Engineer: An isoleucine on a loop near the target's N terminus sits among several of the nanobody's side chains. The target is a protein adenylyltransferase from Methanomicrobiaceae, and both chains are numbered sequentially.

Target: MKQVDPTKAILTKEEVISILKKEMPYLKEHFNVSEIALFGSYARDEADIKSDIDILVTYSKTPGMISFMKLENYLTDLFGVKVDLVLKNALRPNIGKSVLNEAMYA

Starting nanobody: QVQLQESGGGLVQAGGSLRLSCAASGTTFIAKYMGWYRQAPGKERELVAGIVVRGTTIYADSVKSRFTISRDNAKNTVYLQMNSLKPEDTAVYYCAARLRTGRGSAYWGQGTQVTVSS

Structure prediction before any mutation:
Amino acid sequence: MKQVDPTKAILTKEEVISILKKEMPYLKEHFNVSEIALFGSYARDEADIKSDIDILVTYSKTPGMISFMKLENYLTDLFGVKVDLVLKNALRPNIGKSVLNEAMYA
Amino acid sequence: QVQLQESGGGLVQAGGSLRLSCAASGTTFIAKYMGWYRQAPGKERELVAGIVVRGTTIYADSVKSRFTISRDNAKNTVYLQMNSLKPEDTAVYYCAARLRTGRGSAYWGQGTQVTVSS
């Protein structure tokens, strides 16, 4: 038996979303997350083994920088894949349109 | 070097059970994500079950309630308990893992055959 295509990401967008859905109670309680979504190459089914997971987040309470970094690190450790965390409220209207259109909410 | 070694496959009658194991060796890191995937001839690989280091699990709908994934972090090993097996569960079962970010990449085992006869 040969290994499967080693260049494809192990986790699919559906698998990422399923894990995030199950983590939501913890994220809400410990990180004040109200919404979380996947975007970028994972959401487009274009991710390879080197791709970062792009995550869009809305907070119920505005985070400080340390809290934001802790969430990004938590999600990175959760998947074993670097997570690039983006605040939904920080998206510029015109630049952020494609992000919002492709976002998959957990 | 990192290696994933599956074991526990074989031939079983429908309704039977098997337990698969996969150990990660050649690393001091505990895997962040481990999963079981399967592929039948001529079909694409599909998720069976996955588990993160903190214990959160995911399952394919087709195996929910029949299969249970678990892990032993001290042994860097993932297990798949497969109950109420059906002929459509026949496939090569692969273990997959992500060990860490940065230098970590996807690791796949060589696969173990599971054959369920009617």

What surrounds that isoleucine?

Analyst: The structures and binding effects here are all computed, so however plausible, none is a measurement. The isoleucine is target I10, met by the binder's Y33, Y37, A96, R98, A106 and W108. Nearby, CDR2 lies against the target helix bearing E15, I19 and E23, while binder K32 pairs with target D77.

Engineer: How would the CDR3 mutations R98→W and T101→A change the binder's engagement with the target?

Analyst: They strengthen predicted engagement, making this candidate the current lead. W98 gives up arginine's hydrogen bond to the target's G80 backbone but spreads over A9, I10, L11 and G80. A101 rests on target V81 and K82, where threonine had no steady contact. Binder Y33 also gains a hydrogen bond to target E15. Added nonpolar contact may help, but neither mutation can be credited alone.

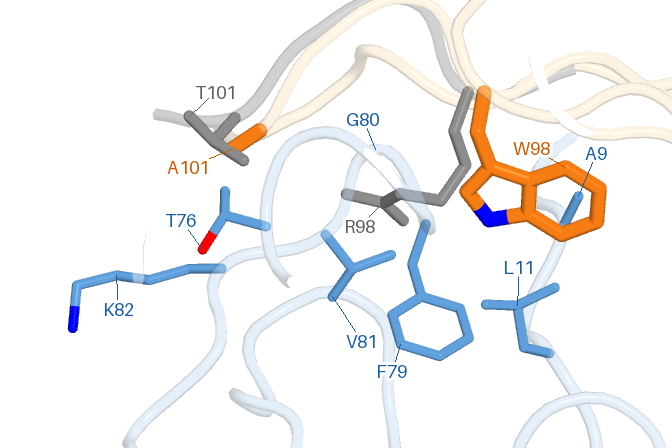
R98→W and T101→A near A9, L11, G80 and V81, with old side chains gray, new ones orange and target residues blue. Throughout, dashed lines are the polar contacts of just the one model drawn; the text counts only contacts that most of the models share.

Engineer: Does R54→L in CDR2 improve binding, or is it a liability?

Analyst: It's a serious predicted liability. Arginine lies against target Y74, and with leucine no reliable pose emerges. With acidic target E23 nearby, the spot may call for a long, positive side chain.

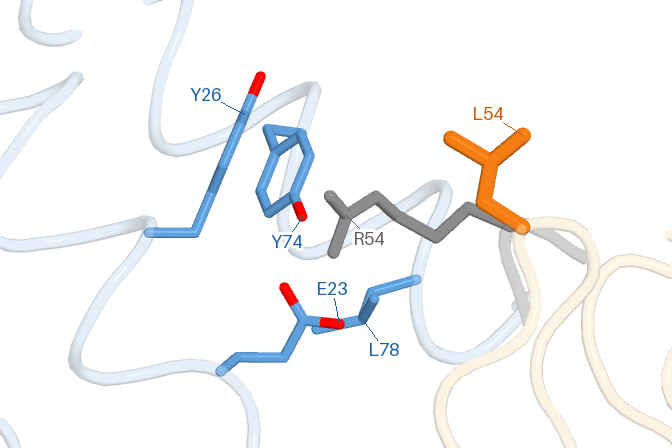
R54→L laid onto the earlier pose, near target E23, Y26 and Y74.

Engineer: Is binding lost with F29→D in CDR1?

Analyst: Yes, predicted binding declines sharply. Neither residue steadily touches the target, so the contacts don't explain it. Perhaps phenylalanine supports the loop's shape.

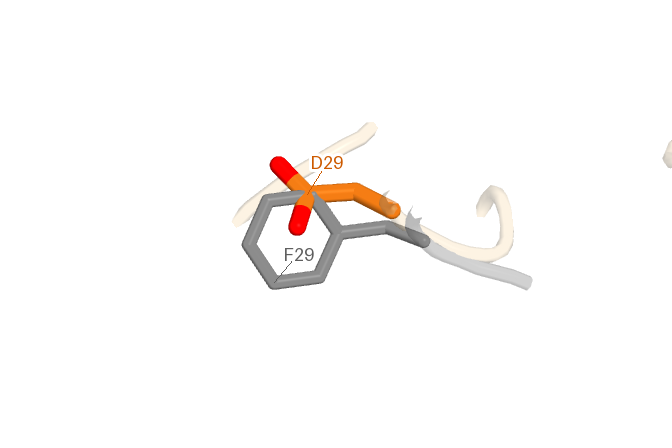
F29→D, with no target residue close enough to draw.

Engineer: How would K32→T in CDR1 and Y107→I in CDR3 change engagement?

Analyst: They greatly weaken it in the prediction, leaving the pose uncertain. In the current lead, K32 touches target G80 and Y107 only grazes A9. Both replacements are shorter and branch near the backbone, but their effects can't be separated.

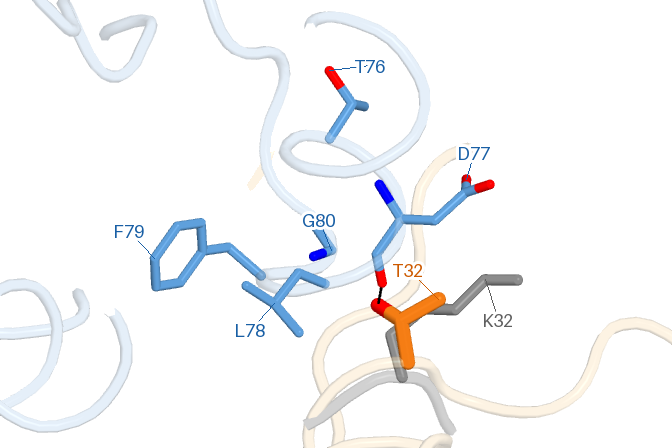
K32→T near target D77 and G80.

Engineer: Does I58→F in CDR2 help or hurt?

Analyst: It's predicted to hurt badly. Isoleucine fits against E15, S18 and I19 on the target helix, whereas the phenylalanine candidate finds no convincing placement. The ring is probably too bulky there.

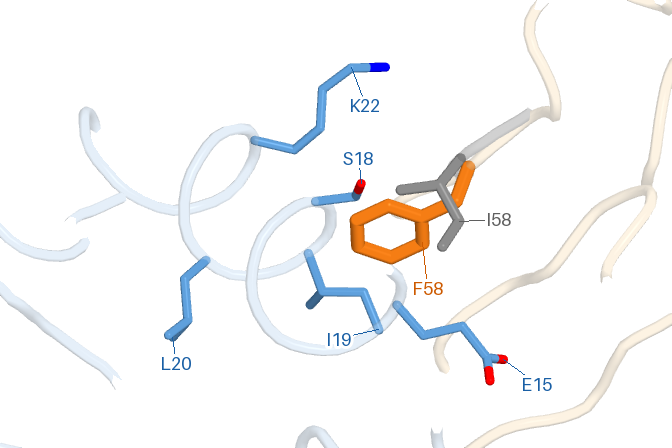
I58→F laid onto the earlier pose, near target E15, S18 and I19.

Engineer: Is binding lost with A106→L and Y107→F in CDR3?

Analyst: Yes, modelled binding falls steeply, and no dependable pose remains. A106 sits against target A9, which Y107 merely brushes. Leucine could crowd that loop, though the pairing leaves the cause open.

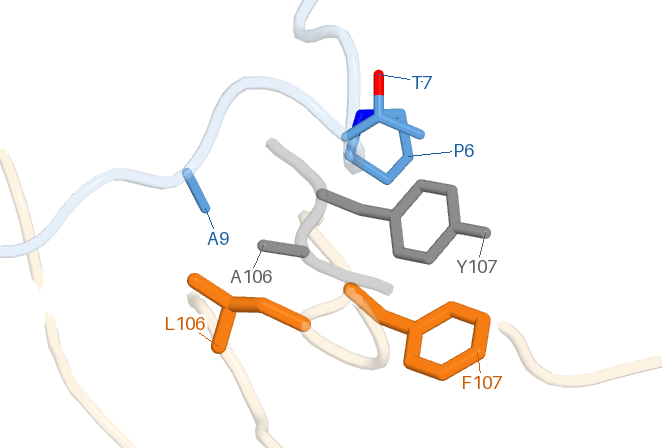
A106→L and Y107→F near target P6, T7 and A9.

Engineer: How would Y33→F in CDR1 change engagement?

Analyst: It weakens predicted engagement markedly, and the complex becomes uncertain. Tyrosine's ring meets target L11, I19 and F79, and it hydrogen-bonds to E15. Phenylalanine lacks only the hydroxyl, suggesting that this polar tip matters here.

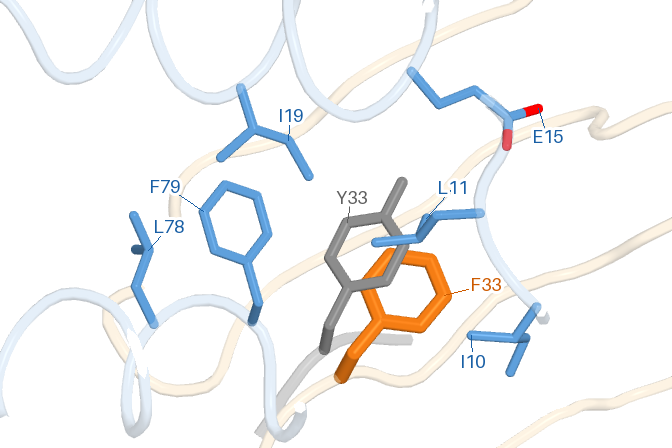
Y33→F near target L11, E15, I19 and F79.

Engineer: Does V53→K in CDR2 improve binding, or is it a liability?

Analyst: It improves predicted binding, and this candidate becomes the current lead. Neither valine nor lysine holds a steady target contact. Elsewhere, binder K32 gains contact with target D77, while R54 stops packing against Y74. Extra positive charge near D77 might help, but the contacts offer no direct explanation.

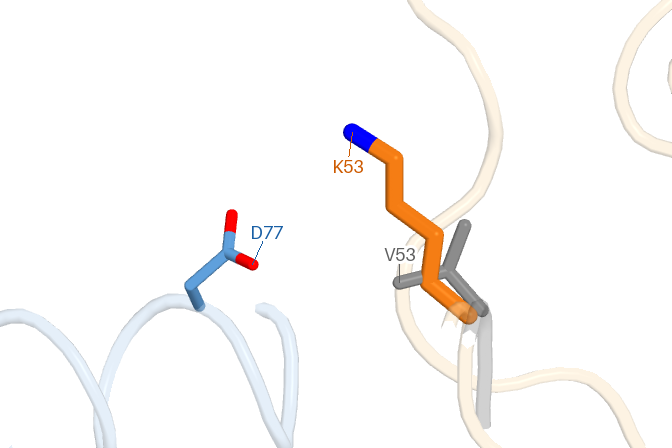
V53→K near target D77.

Engineer: Is binding lost with R54→W?

Analyst: Yes, it's expected to decline heavily, with no trustworthy pose. In the current lead, R54 forms a salt bridge with target E23, lies against Y26 and hydrogen-bonds to Y74. Tryptophan offers a broad surface but cannot replace the charge pairing.

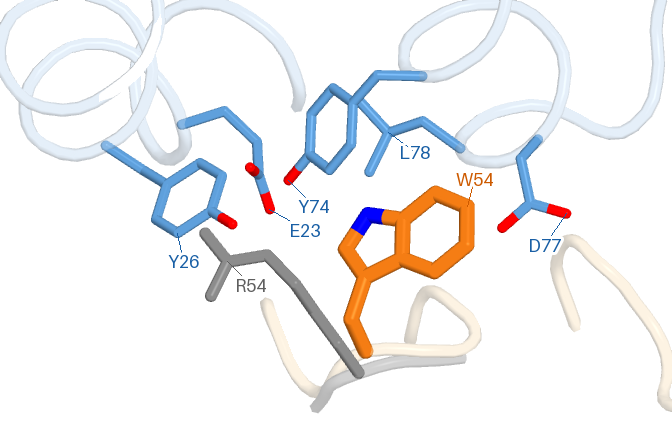
R54→W laid onto the earlier pose, near target E23, Y26 and Y74.

Engineer: How would R54→G, with R100→N in CDR3, change engagement?

Analyst: It becomes much weaker in the model, which can't place the binder reliably. Glycine removes the side chain that reaches target E23, Y26 and Y74, whereas R100 only skims G80. That makes position 54 the likelier cause, without isolating it.

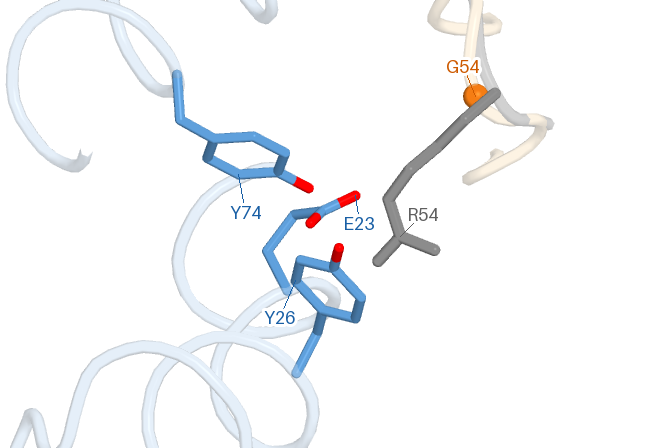
R54→G laid onto the earlier pose, near target E23, Y26 and Y74.

Engineer: Are K32→R and the CDR3 mutation R103→Y an improvement or a liability?

Analyst: A large predicted liability. R32 keeps lysine's salt bridge to target D77 and its contact with G80. Y103 still touches target K50 and removes a close pairing of like charges. Both look harmless, so the contacts don't account for the drop.

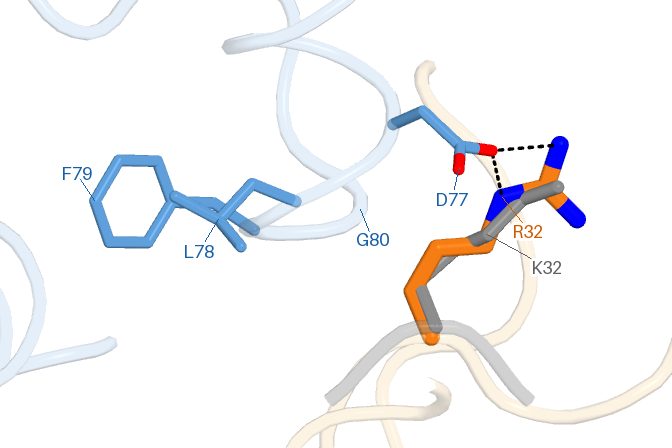
K32→R near target D77 and G80.

Engineer: Is binding lost with I58→P and R100→H?

Analyst: Yes, computed binding drops a long way, and the pose is unresolved. I58 covers target S18 and I19, while R100 hardly reaches G80. Proline could sacrifice that fit and distort the binder's strand, though histidine may contribute too.

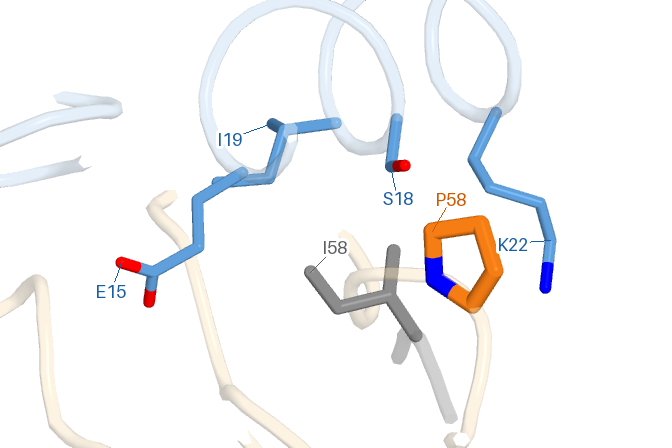
I58→P laid onto the earlier pose, near target S18 and I19.

Engineer: How would Y33→F change engagement now that the current lead carries K53?

Analyst: It again weakens predicted engagement greatly. This time a pose forms, with F33 still against target L11 and I19, but the E15 hydrogen bond and F79 contact are gone. The ring alone seems insufficient in this arrangement.

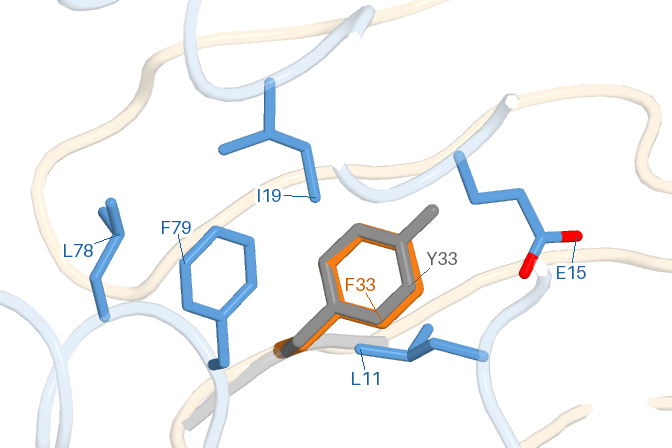
Y33→F near target L11, E15, I19 and F79.

Engineer: Does T56→L in CDR2, with Y107→F, improve binding, or is it a liability?

Analyst: Neither; it's predicted to be about neutral, so the current lead stays. Leucine keeps threonine's contacts with target K22 and E23 but loses the hydrogen bond to E23, which appears dispensable in this pairing. F107, like tyrosine, only skirts target A9.

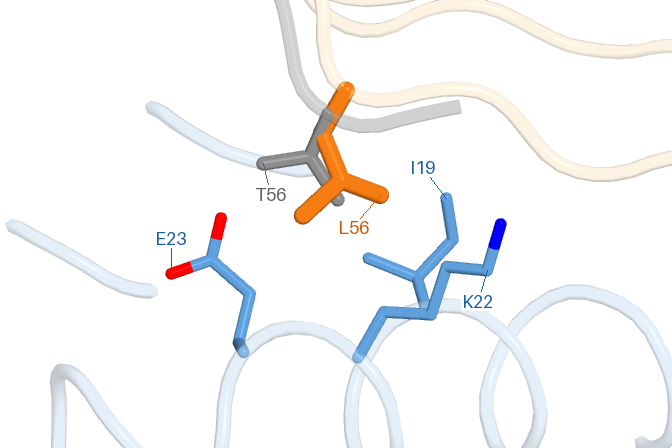
T56→L near target I19, K22 and E23.

Engineer: Is binding lost with Y33→G and R54→N?

Analyst: Yes, predicted binding declines severely, without a credible pose. Glycine removes the ring against target L11, I19 and F79, and asparagine is too short and uncharged to reproduce the E23 salt bridge. Either could be responsible.

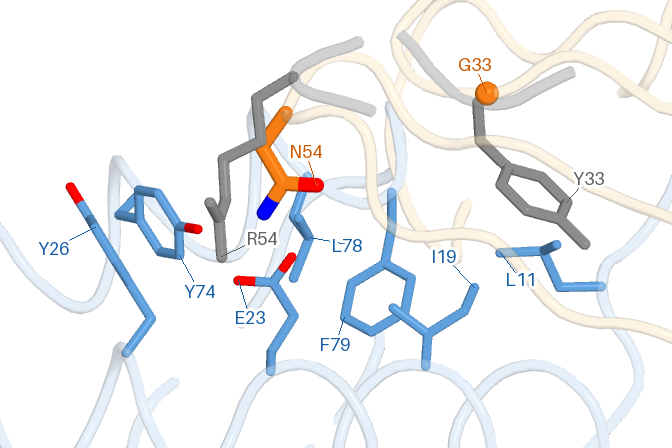
Y33→G and R54→N laid onto the earlier pose, near target L11, I19, E23 and Y74.

Engineer: How would W98→N change engagement?

Analyst: It greatly strengthens predicted engagement, and this candidate becomes the current lead. Tryptophan lay over target A9, I10 and L11. Asparagine instead hydrogen-bonds to the F79 backbone and touches G80. The pose shifts, bringing binder Y33 and Y37 back onto target I10 and Y94 onto V4, although Y33 loses its bond to E15. A small polar residue may satisfy the backbone while leaving room for its neighbors to close around I10.

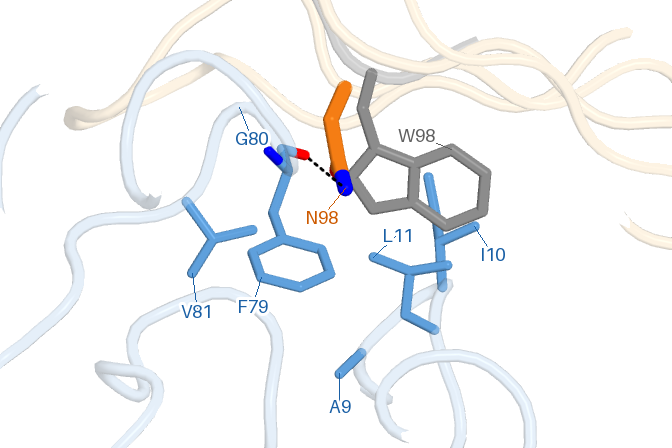
W98→N near target I10, L11, F79 and G80.

Engineer: Does K32→W improve binding, or is it a liability?

Analyst: It's a major predicted liability. Tryptophan still touches target D77 and G80, but the salt bridge to D77 disappears, as does the one between binder R54 and target E23. Contact alone apparently can't replace those charge pairs.

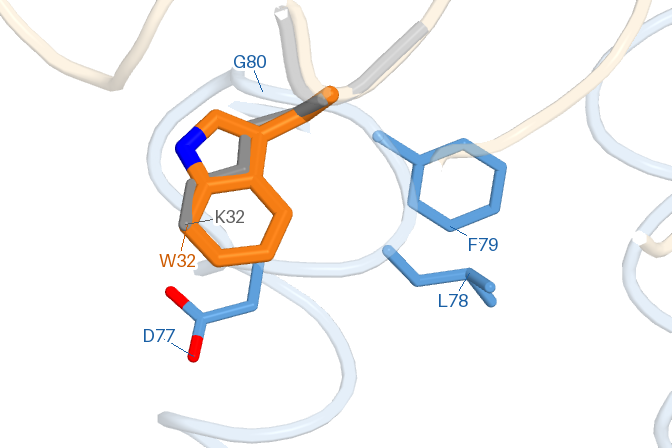
K32→W near target D77 and G80.

Engineer: Which design comes out best overall?

Analyst: The one carrying V53→K, R98→N and T101→A relative to the start. Its predicted binding is far better than the starting design's, and its modelled interface is confident.

Final nanobody: QVQLQESGGGLVQAGGSLRLSCAASGTTFIAKYMGWYRQAPGKERELVAGIVKRGTTIYADSVKSRFTISRDNAKNTVYLQMNSLKPEDTAVYYCAANLRAGRGSAYWGQGTQVTVSS

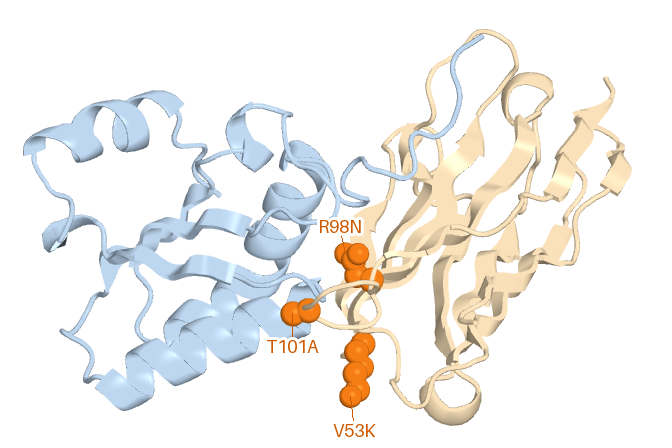
The whole final complex, with the target pale blue, the binder pale orange and side chains that differ from the start as orange spheres.

Engineer: What does this target want from a binder?

Analyst: The predictions favor a close, largely nonpolar fit around target V4, I10, L11 and I19. Binder Y33, Y37, Y94 and W108 supply rings, with small alanines at 96 and 106 and a branched isoleucine at 58. Position 33 prefers tyrosine to phenylalanine, though its bond to E15 isn't needed in the final pose, where Y37 bonds to that glutamate.

Around this core, the models favor positive charge, with binder K32 facing target D77, R54 facing E23 and Y74, and K53 helping without steady contact. Along target residues 79 to 82, they favor small side chains, as in N98 and A101, both of which hydrogen-bond to the target's backbone.

They argue against large rings at binder positions 32, 54 and 58, against tryptophan where asparagine fits at 98, and against removing the charge at 32 or 54. Even a residue away from the interface needs care, as the predicted cost of F29→D shows.